# Substitutions in a minibinder against urea amidohydrolase

The target is urea amidohydrolase from the Brucella/Ochrobactrum group, possibly a single domain of it.

Target sequence: MEVLMHLTGYGENFIRSDRSTRLFRGNQLLAAGSEDNYITVDLSEAGCYDAAVYLRFLFGAGISLNTLRGTSSQNWIPILNFRAGEQWNGYSALPFGKAIGFYDVQAGHIFHAAISLGDVHIRGVHGGKLGQNWQDRINLTRVLPYSSRNPDGSFNYDRRKIYVYISKL

Starting binder sequence: SAYTYVQRGERYAANEDDYEMVENGYYLLEYILKHLRGKLTAAEQREAQALYDRADRELKRMEDDDDDDDRFRRRR

All structures and effects on binding described here are computed, and none has been tested by experiment.

## Binder positions 12, 27 and 44

The first design substitutes Y12→F in helix 1 of the binder and is expected to be a stronger binder. The tyrosine hydrogen-bonds to target N27 and rests against N27 and F96. The phenylalanine gives up N27 and lies against target F59 and F96, which suggests that a ring without a hydroxyl is better suited to these aromatic neighbors. Elsewhere, binder M21 reaches target P95 and binder Y27 reaches target L23, while binder E30 loses its hydrogen bond to target S20. This design becomes the parent sequence.

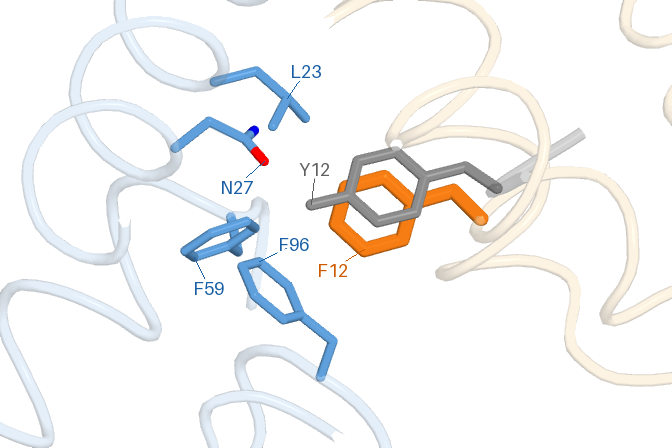
Y12→F with target L23, N27, F59 and F96, showing the old side chain in gray, the new one in orange and target residues in blue. In every panel, a dashed line is a polar contact in that particular model; the text follows the consensus of the predictions, so the two can differ.

Combining F12→R with Y27→H in the binder is predicted to impair binding severely. In the parent sequence, F12 meets target F59 and F96, and Y27, in helix 2, lies along target R19, S20 and L23. The variant cannot be placed reliably on the target. A charge among phenylalanines and a smaller, more polar ring at position 27 are both plausible causes, but their effects cannot be separated. Neither substitution is kept.

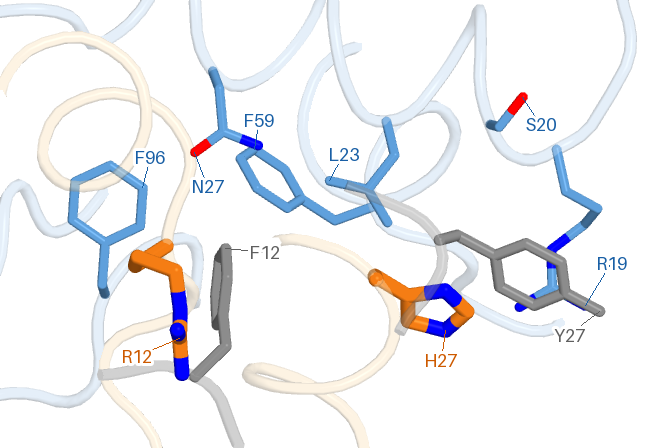
F12→R and Y27→H, laid onto the parent's pose, with target R19, S20, L23, N27, F59 and F96.

E44→Q, in binder helix 3, leaves predicted binding essentially unchanged. Neither the glutamate nor the glutamine makes lasting contact with the target, so the charge here appears to matter little. The parent sequence keeps E44.

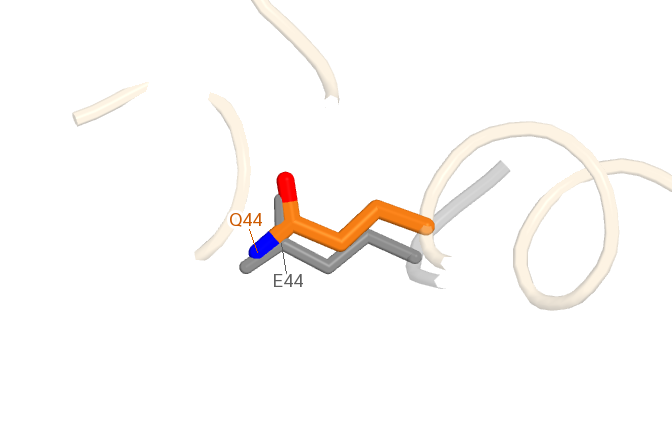
E44→Q, with no target residue near enough to be drawn.

## Helix 2 opposite target F24

With L28→H in binder helix 2, the design comes out far behind in the prediction. The leucine sits against target F24 and N27, whereas the histidine variant has no dependable binding geometry. A flat, polar imidazole is probably a poor replacement for an aliphatic side chain fitted against the ring of F24. L28 stays.

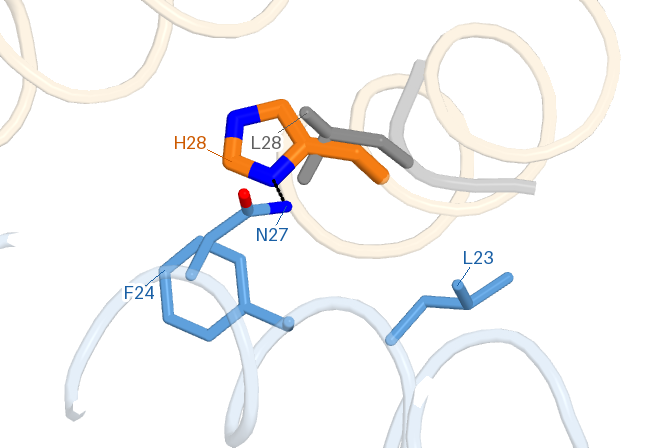
L28→H with target L23, F24 and N27.

Y31→K, one turn further along the same helix, gives a much poorer predicted binder. The tyrosine covers target S20, T21 and F24, and with lysine the modelled complex becomes too uncertain to assign contacts. The substitution removes a broad aromatic surface and introduces a charge beside F24, either of which could be costly. It is not carried forward.

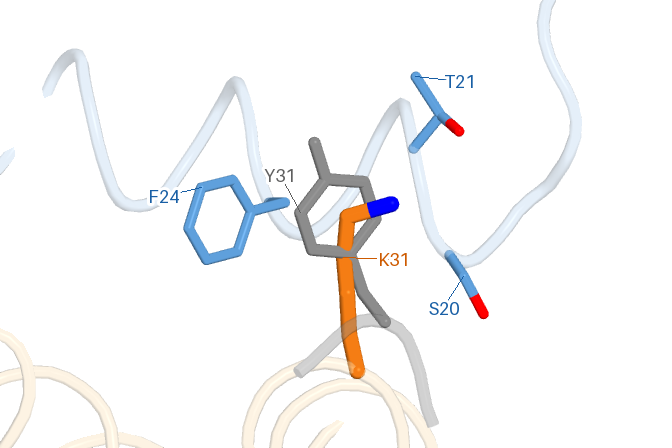
Y31→K with target S20, T21 and F24.

## Binder positions 8 and 21 near target P95 and F96

The design with R8→M, in binder helix 1, is expected to be a weaker binder. The arginine leans on target F96, while the methionine also reaches target N27, L30 and A31. Binder R11 gains contact with target F96 and a hydrogen bond to the backbone of target L117, but comes close to the like charge of target R137. Binder E20 loses its salt bridge to target K98, binder M21 leaves target P95, and binder Y27 leaves target S20. These changes may outweigh the wider nonpolar contact, although the contacts alone do not establish the cause. The parent sequence is retained.

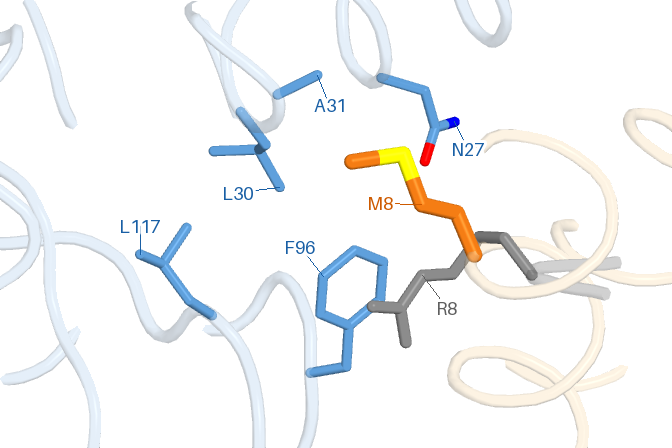
R8→M with target N27, L30, A31, F96 and L117.

R8→N together with M21→T is predicted to diminish binding sharply. In the parent sequence, binder R8 touches target F96, and binder M21, in helix 2, rests on target P95 and K98. Neither replacement keeps a steady hold on the target. Both are probably too short to span the gap, though the share of each in the loss is unknown. Both are discarded.

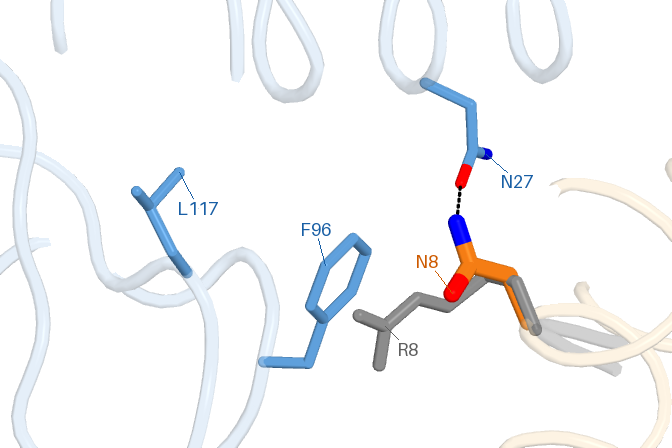
R8→N with target N27, F96 and L117.

## Contacts with target S20–Q28 and R56–K98

Binder Y31→N comes out well behind the parent sequence in the prediction, by a large margin. The tyrosine's contacts with target S20, T21 and F24 give way to a complex with no well-defined arrangement. Because asparagine is neutral, the charge of the earlier lysine cannot be the only problem at this position, and loss of the ring is the likelier common cause. Y31 is kept.

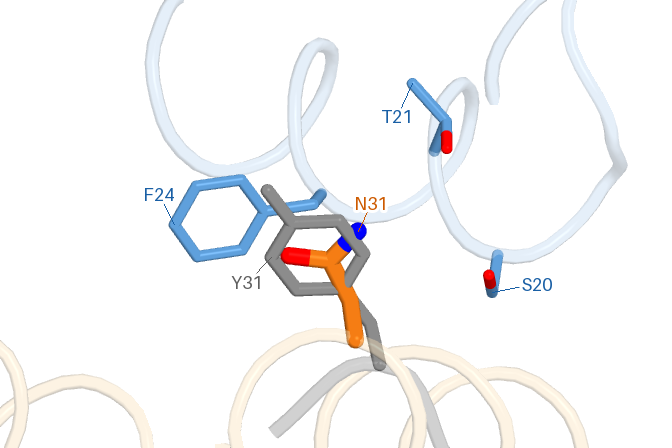
Y31→N with target S20, T21 and F24.

E20→V, in binder helix 2, is predicted to impair binding greatly. The glutamate forms salt bridges with target R56 and K98, whereas the valine only grazes target F59 and G60. Binder M21 also loses target P95, and binder Y27 loses target L23. A short nonpolar side chain cannot pair with the basic residues here, and the other losses suggest that the helix sits less snugly as a result. The parent sequence stands.

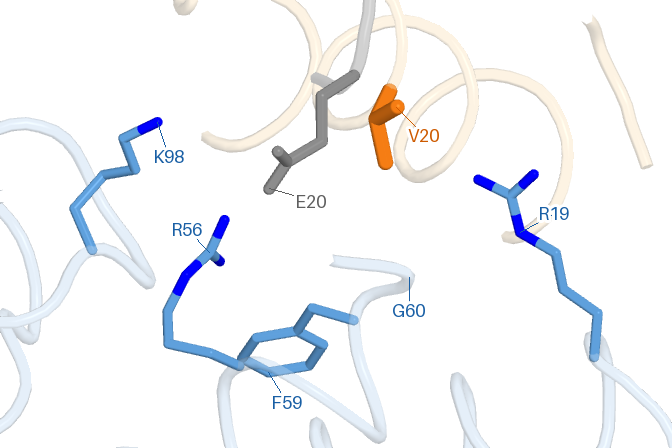
E20→V with target R19, R56, F59, G60 and K98.

Substituting Y5→D in binder helix 1 yields a far poorer predicted binder. The tyrosine lies across target F24, N27 and Q28, and no trustworthy placement emerges for the aspartate variant. A small carboxylate probably cannot cover this stretch of target helix and would be poorly solvated against F24. The substitution is dropped.

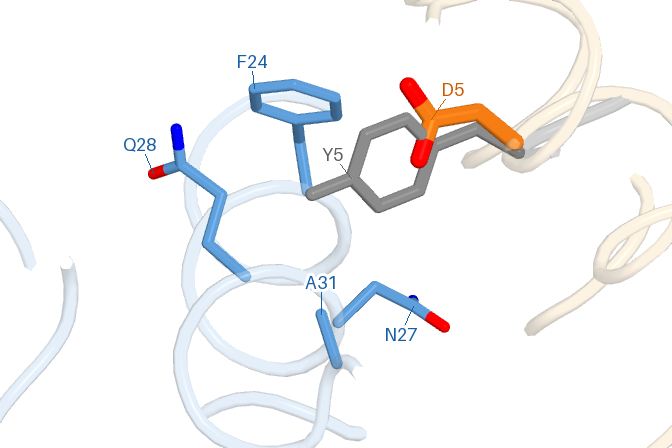
Y5→D, laid onto the parent's pose, with target F24, N27, Q28 and A31.

The design carrying E20→K and R76→K is expected to be a much weaker binder. Binder K20 makes a hydrogen bond to the backbone of target G60, but it lacks the glutamate's salt bridges to target R56 and K98 and approaches the positive charge of target R19. Position 76, the binder's C terminus, has no persistent target contact as either arginine or lysine. The charge reversal is therefore the more likely cause, although it is not tested alone. Neither substitution is adopted.

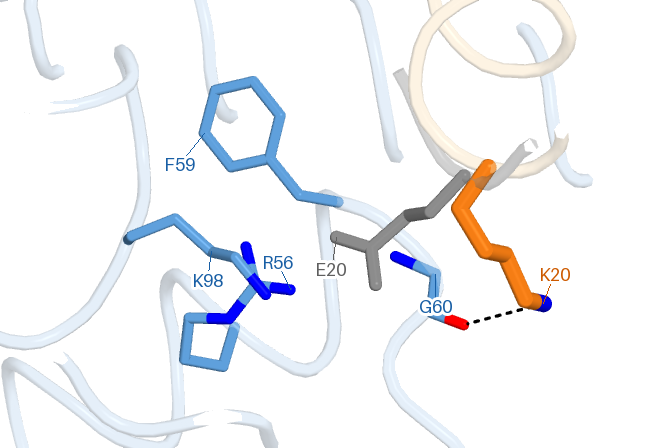
E20→K with target R56, F59, G60 and K98.

## The binder's C terminus and the middle of helix 2

R76→Y makes no appreciable difference to predicted binding. Like the arginine, the tyrosine at the end of the binder does not settle against the target, so its ring adds nothing evident to the interface. R76 remains in the parent sequence.

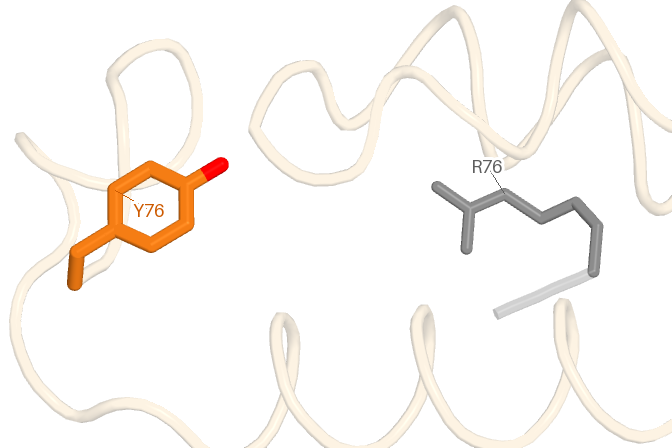
R76→Y, with the parent binder laid onto the new pose and no target residue near enough to be drawn.

For binder Y31→Q, the prediction is a large drop in binding. The tyrosine again covers target S20, T21 and F24, and the glutamine variant finds no reliable position on the target. The extra methylene relative to asparagine does not help. Taken together, the lysine, asparagine and glutamine designs suggest that this site needs a bulky, largely nonpolar surface. Y31 is retained.

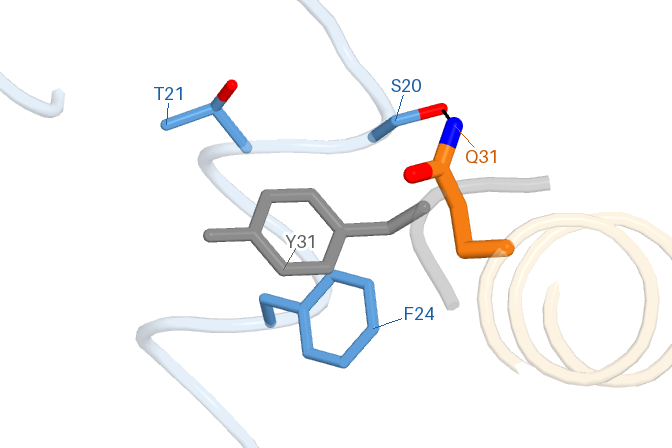
Y31→Q with target S20, T21 and F24.

Binder Y27→R is predicted to diminish binding substantially. The tyrosine lies along target R19, S20 and L23. The arginine still touches R19 and S20, but loses L23 and brings its own positive charge close to that of R19. Binder M21 also slips away from target P95. An aromatic ring can lie favorably against an arginine side chain, whereas a second arginine is likely to be repelled. The parent sequence is unchanged.

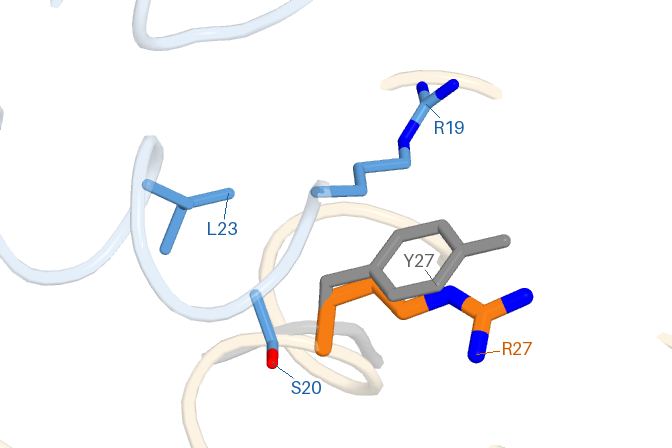
Y27→R with target R19, S20 and L23.

## Helix 1, the connecting loop and the start of helix 2

R8→F combined with N15→Q is predicted to boost binding. Where binder R8 touches only target F96, the phenylalanine extends over target N27, L30, A31 and F96. In the binder's loop, N15 has no stable contact, but the longer glutamine reaches target P95 and hydrogen-bonds to the backbone of target F96. Binder Y5 gains target A31, and binder R11 gains target F96 and a hydrogen bond to the L117 backbone. Lost are the salt bridge from binder E20 to target K98, the contact of binder M21 with target P95, and that of binder Y27 with target S20.

The earlier R8→M design touches the same target residues from position 8 and shares these losses, yet is a poorer predicted binder. The difference could lie in the aromatic ring, in Q15 or in the close approach of binder R11 to target R137 reported only with methionine. Neither substitution can be credited alone, and both enter the parent sequence.

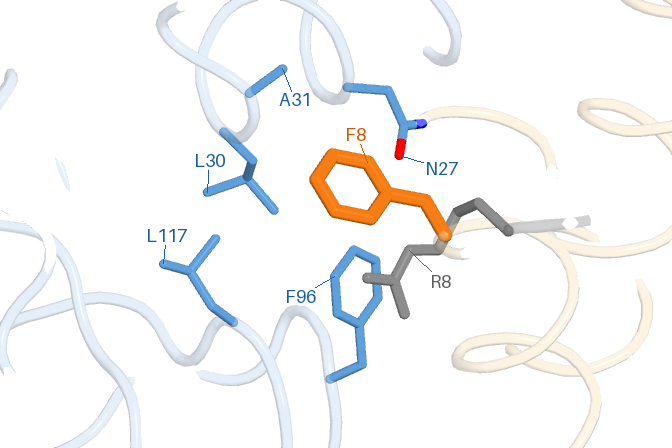
R8→F with target N27, L30, A31, F96 and L117.

The design with E20→R and L28→V is a far poorer predicted binder. In the current parent sequence, binder E20 hydrogen-bonds to the backbone of target A61, and binder L28 fits against target F24 and N27. The variant's placement is too uncertain to show new contacts. Arginine brings positive charge to a basic region and valine shortens a nonpolar contact, so either may be responsible. Both are set aside.

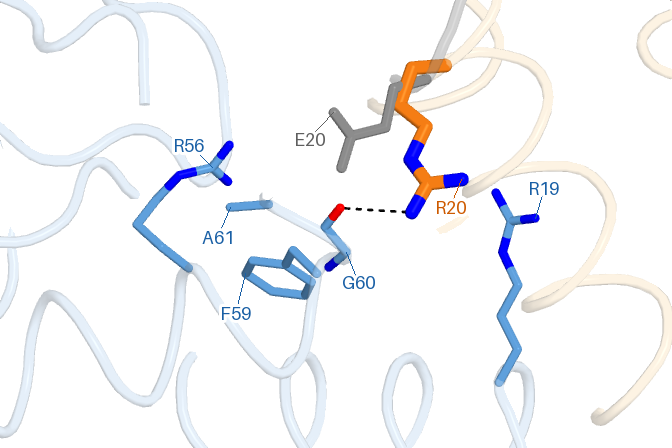
E20→R with target R19, R56, F59, G60 and A61.

With binder M21→Q, the design comes out ahead in the prediction. In the parent sequence the methionine rests only on target K98. The glutamine preserves that contact and adds a hydrogen bond to the backbone of target F96. Its amide probably supplies a polar partner that methionine cannot, at a similar side-chain length. The substitution is kept.

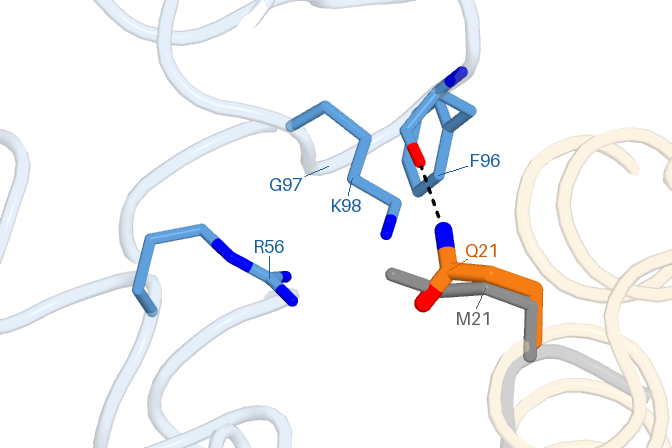
M21→Q with target R56, F96, G97 and K98.

## The resulting interface

The best design overall carries R8→F, Y12→F, N15→Q and M21→Q. It is expected to be a much stronger binder than the starting sequence, and its interface is modelled with confidence.

Final binder sequence: SAYTYVQFGERFAAQEDDYEQVENGYYLLEYILKHLRGKLTAAEQREAQALYDRADRELKRMEDDDDDDDRFRRRR

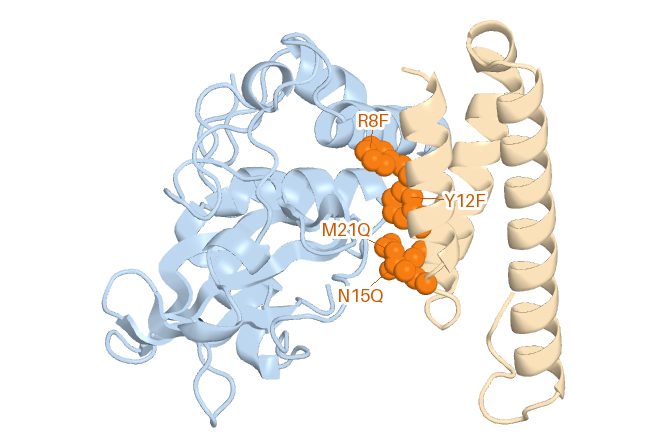
The whole final complex, with the target in pale blue, the binder in pale orange and the side chains that differ from the start as orange spheres.

The predictions favor large aromatic or aliphatic side chains along the target helix running from R19 to A31. Binder Y5, L28, Y31 and L36 gather around target F24, and binder Y27 lies against target R19. Binder F8 and F12 both meet target F96, with F8 extending to target L30 and A31 and F12 to target L23 and F59. Phenylalanine is preferred to tyrosine at position 12, while its benefit at position 8 is seen only together with Q15.

Around this core, the predictions favor polar side chains long enough to reach the target's backbone. Binder Q15 and Q21 hydrogen-bond to the backbone of target F96, as binder R11 does to that of L117 and binder E20 to that of A61. Glutamate is the best residue tried at position 20, even though its salt bridges do not persist in the final model. Binder D18 and E23 pair with target K98 and R19, respectively, although neither position is varied.

The predictions argue against small polar or charged replacements at binder positions 5 and 31, histidine at 28, valine at 20, and positive charge at 20 or 27 near target R19. The substitutions tried at positions 44 and 76, away from the interface, offer no predicted gain.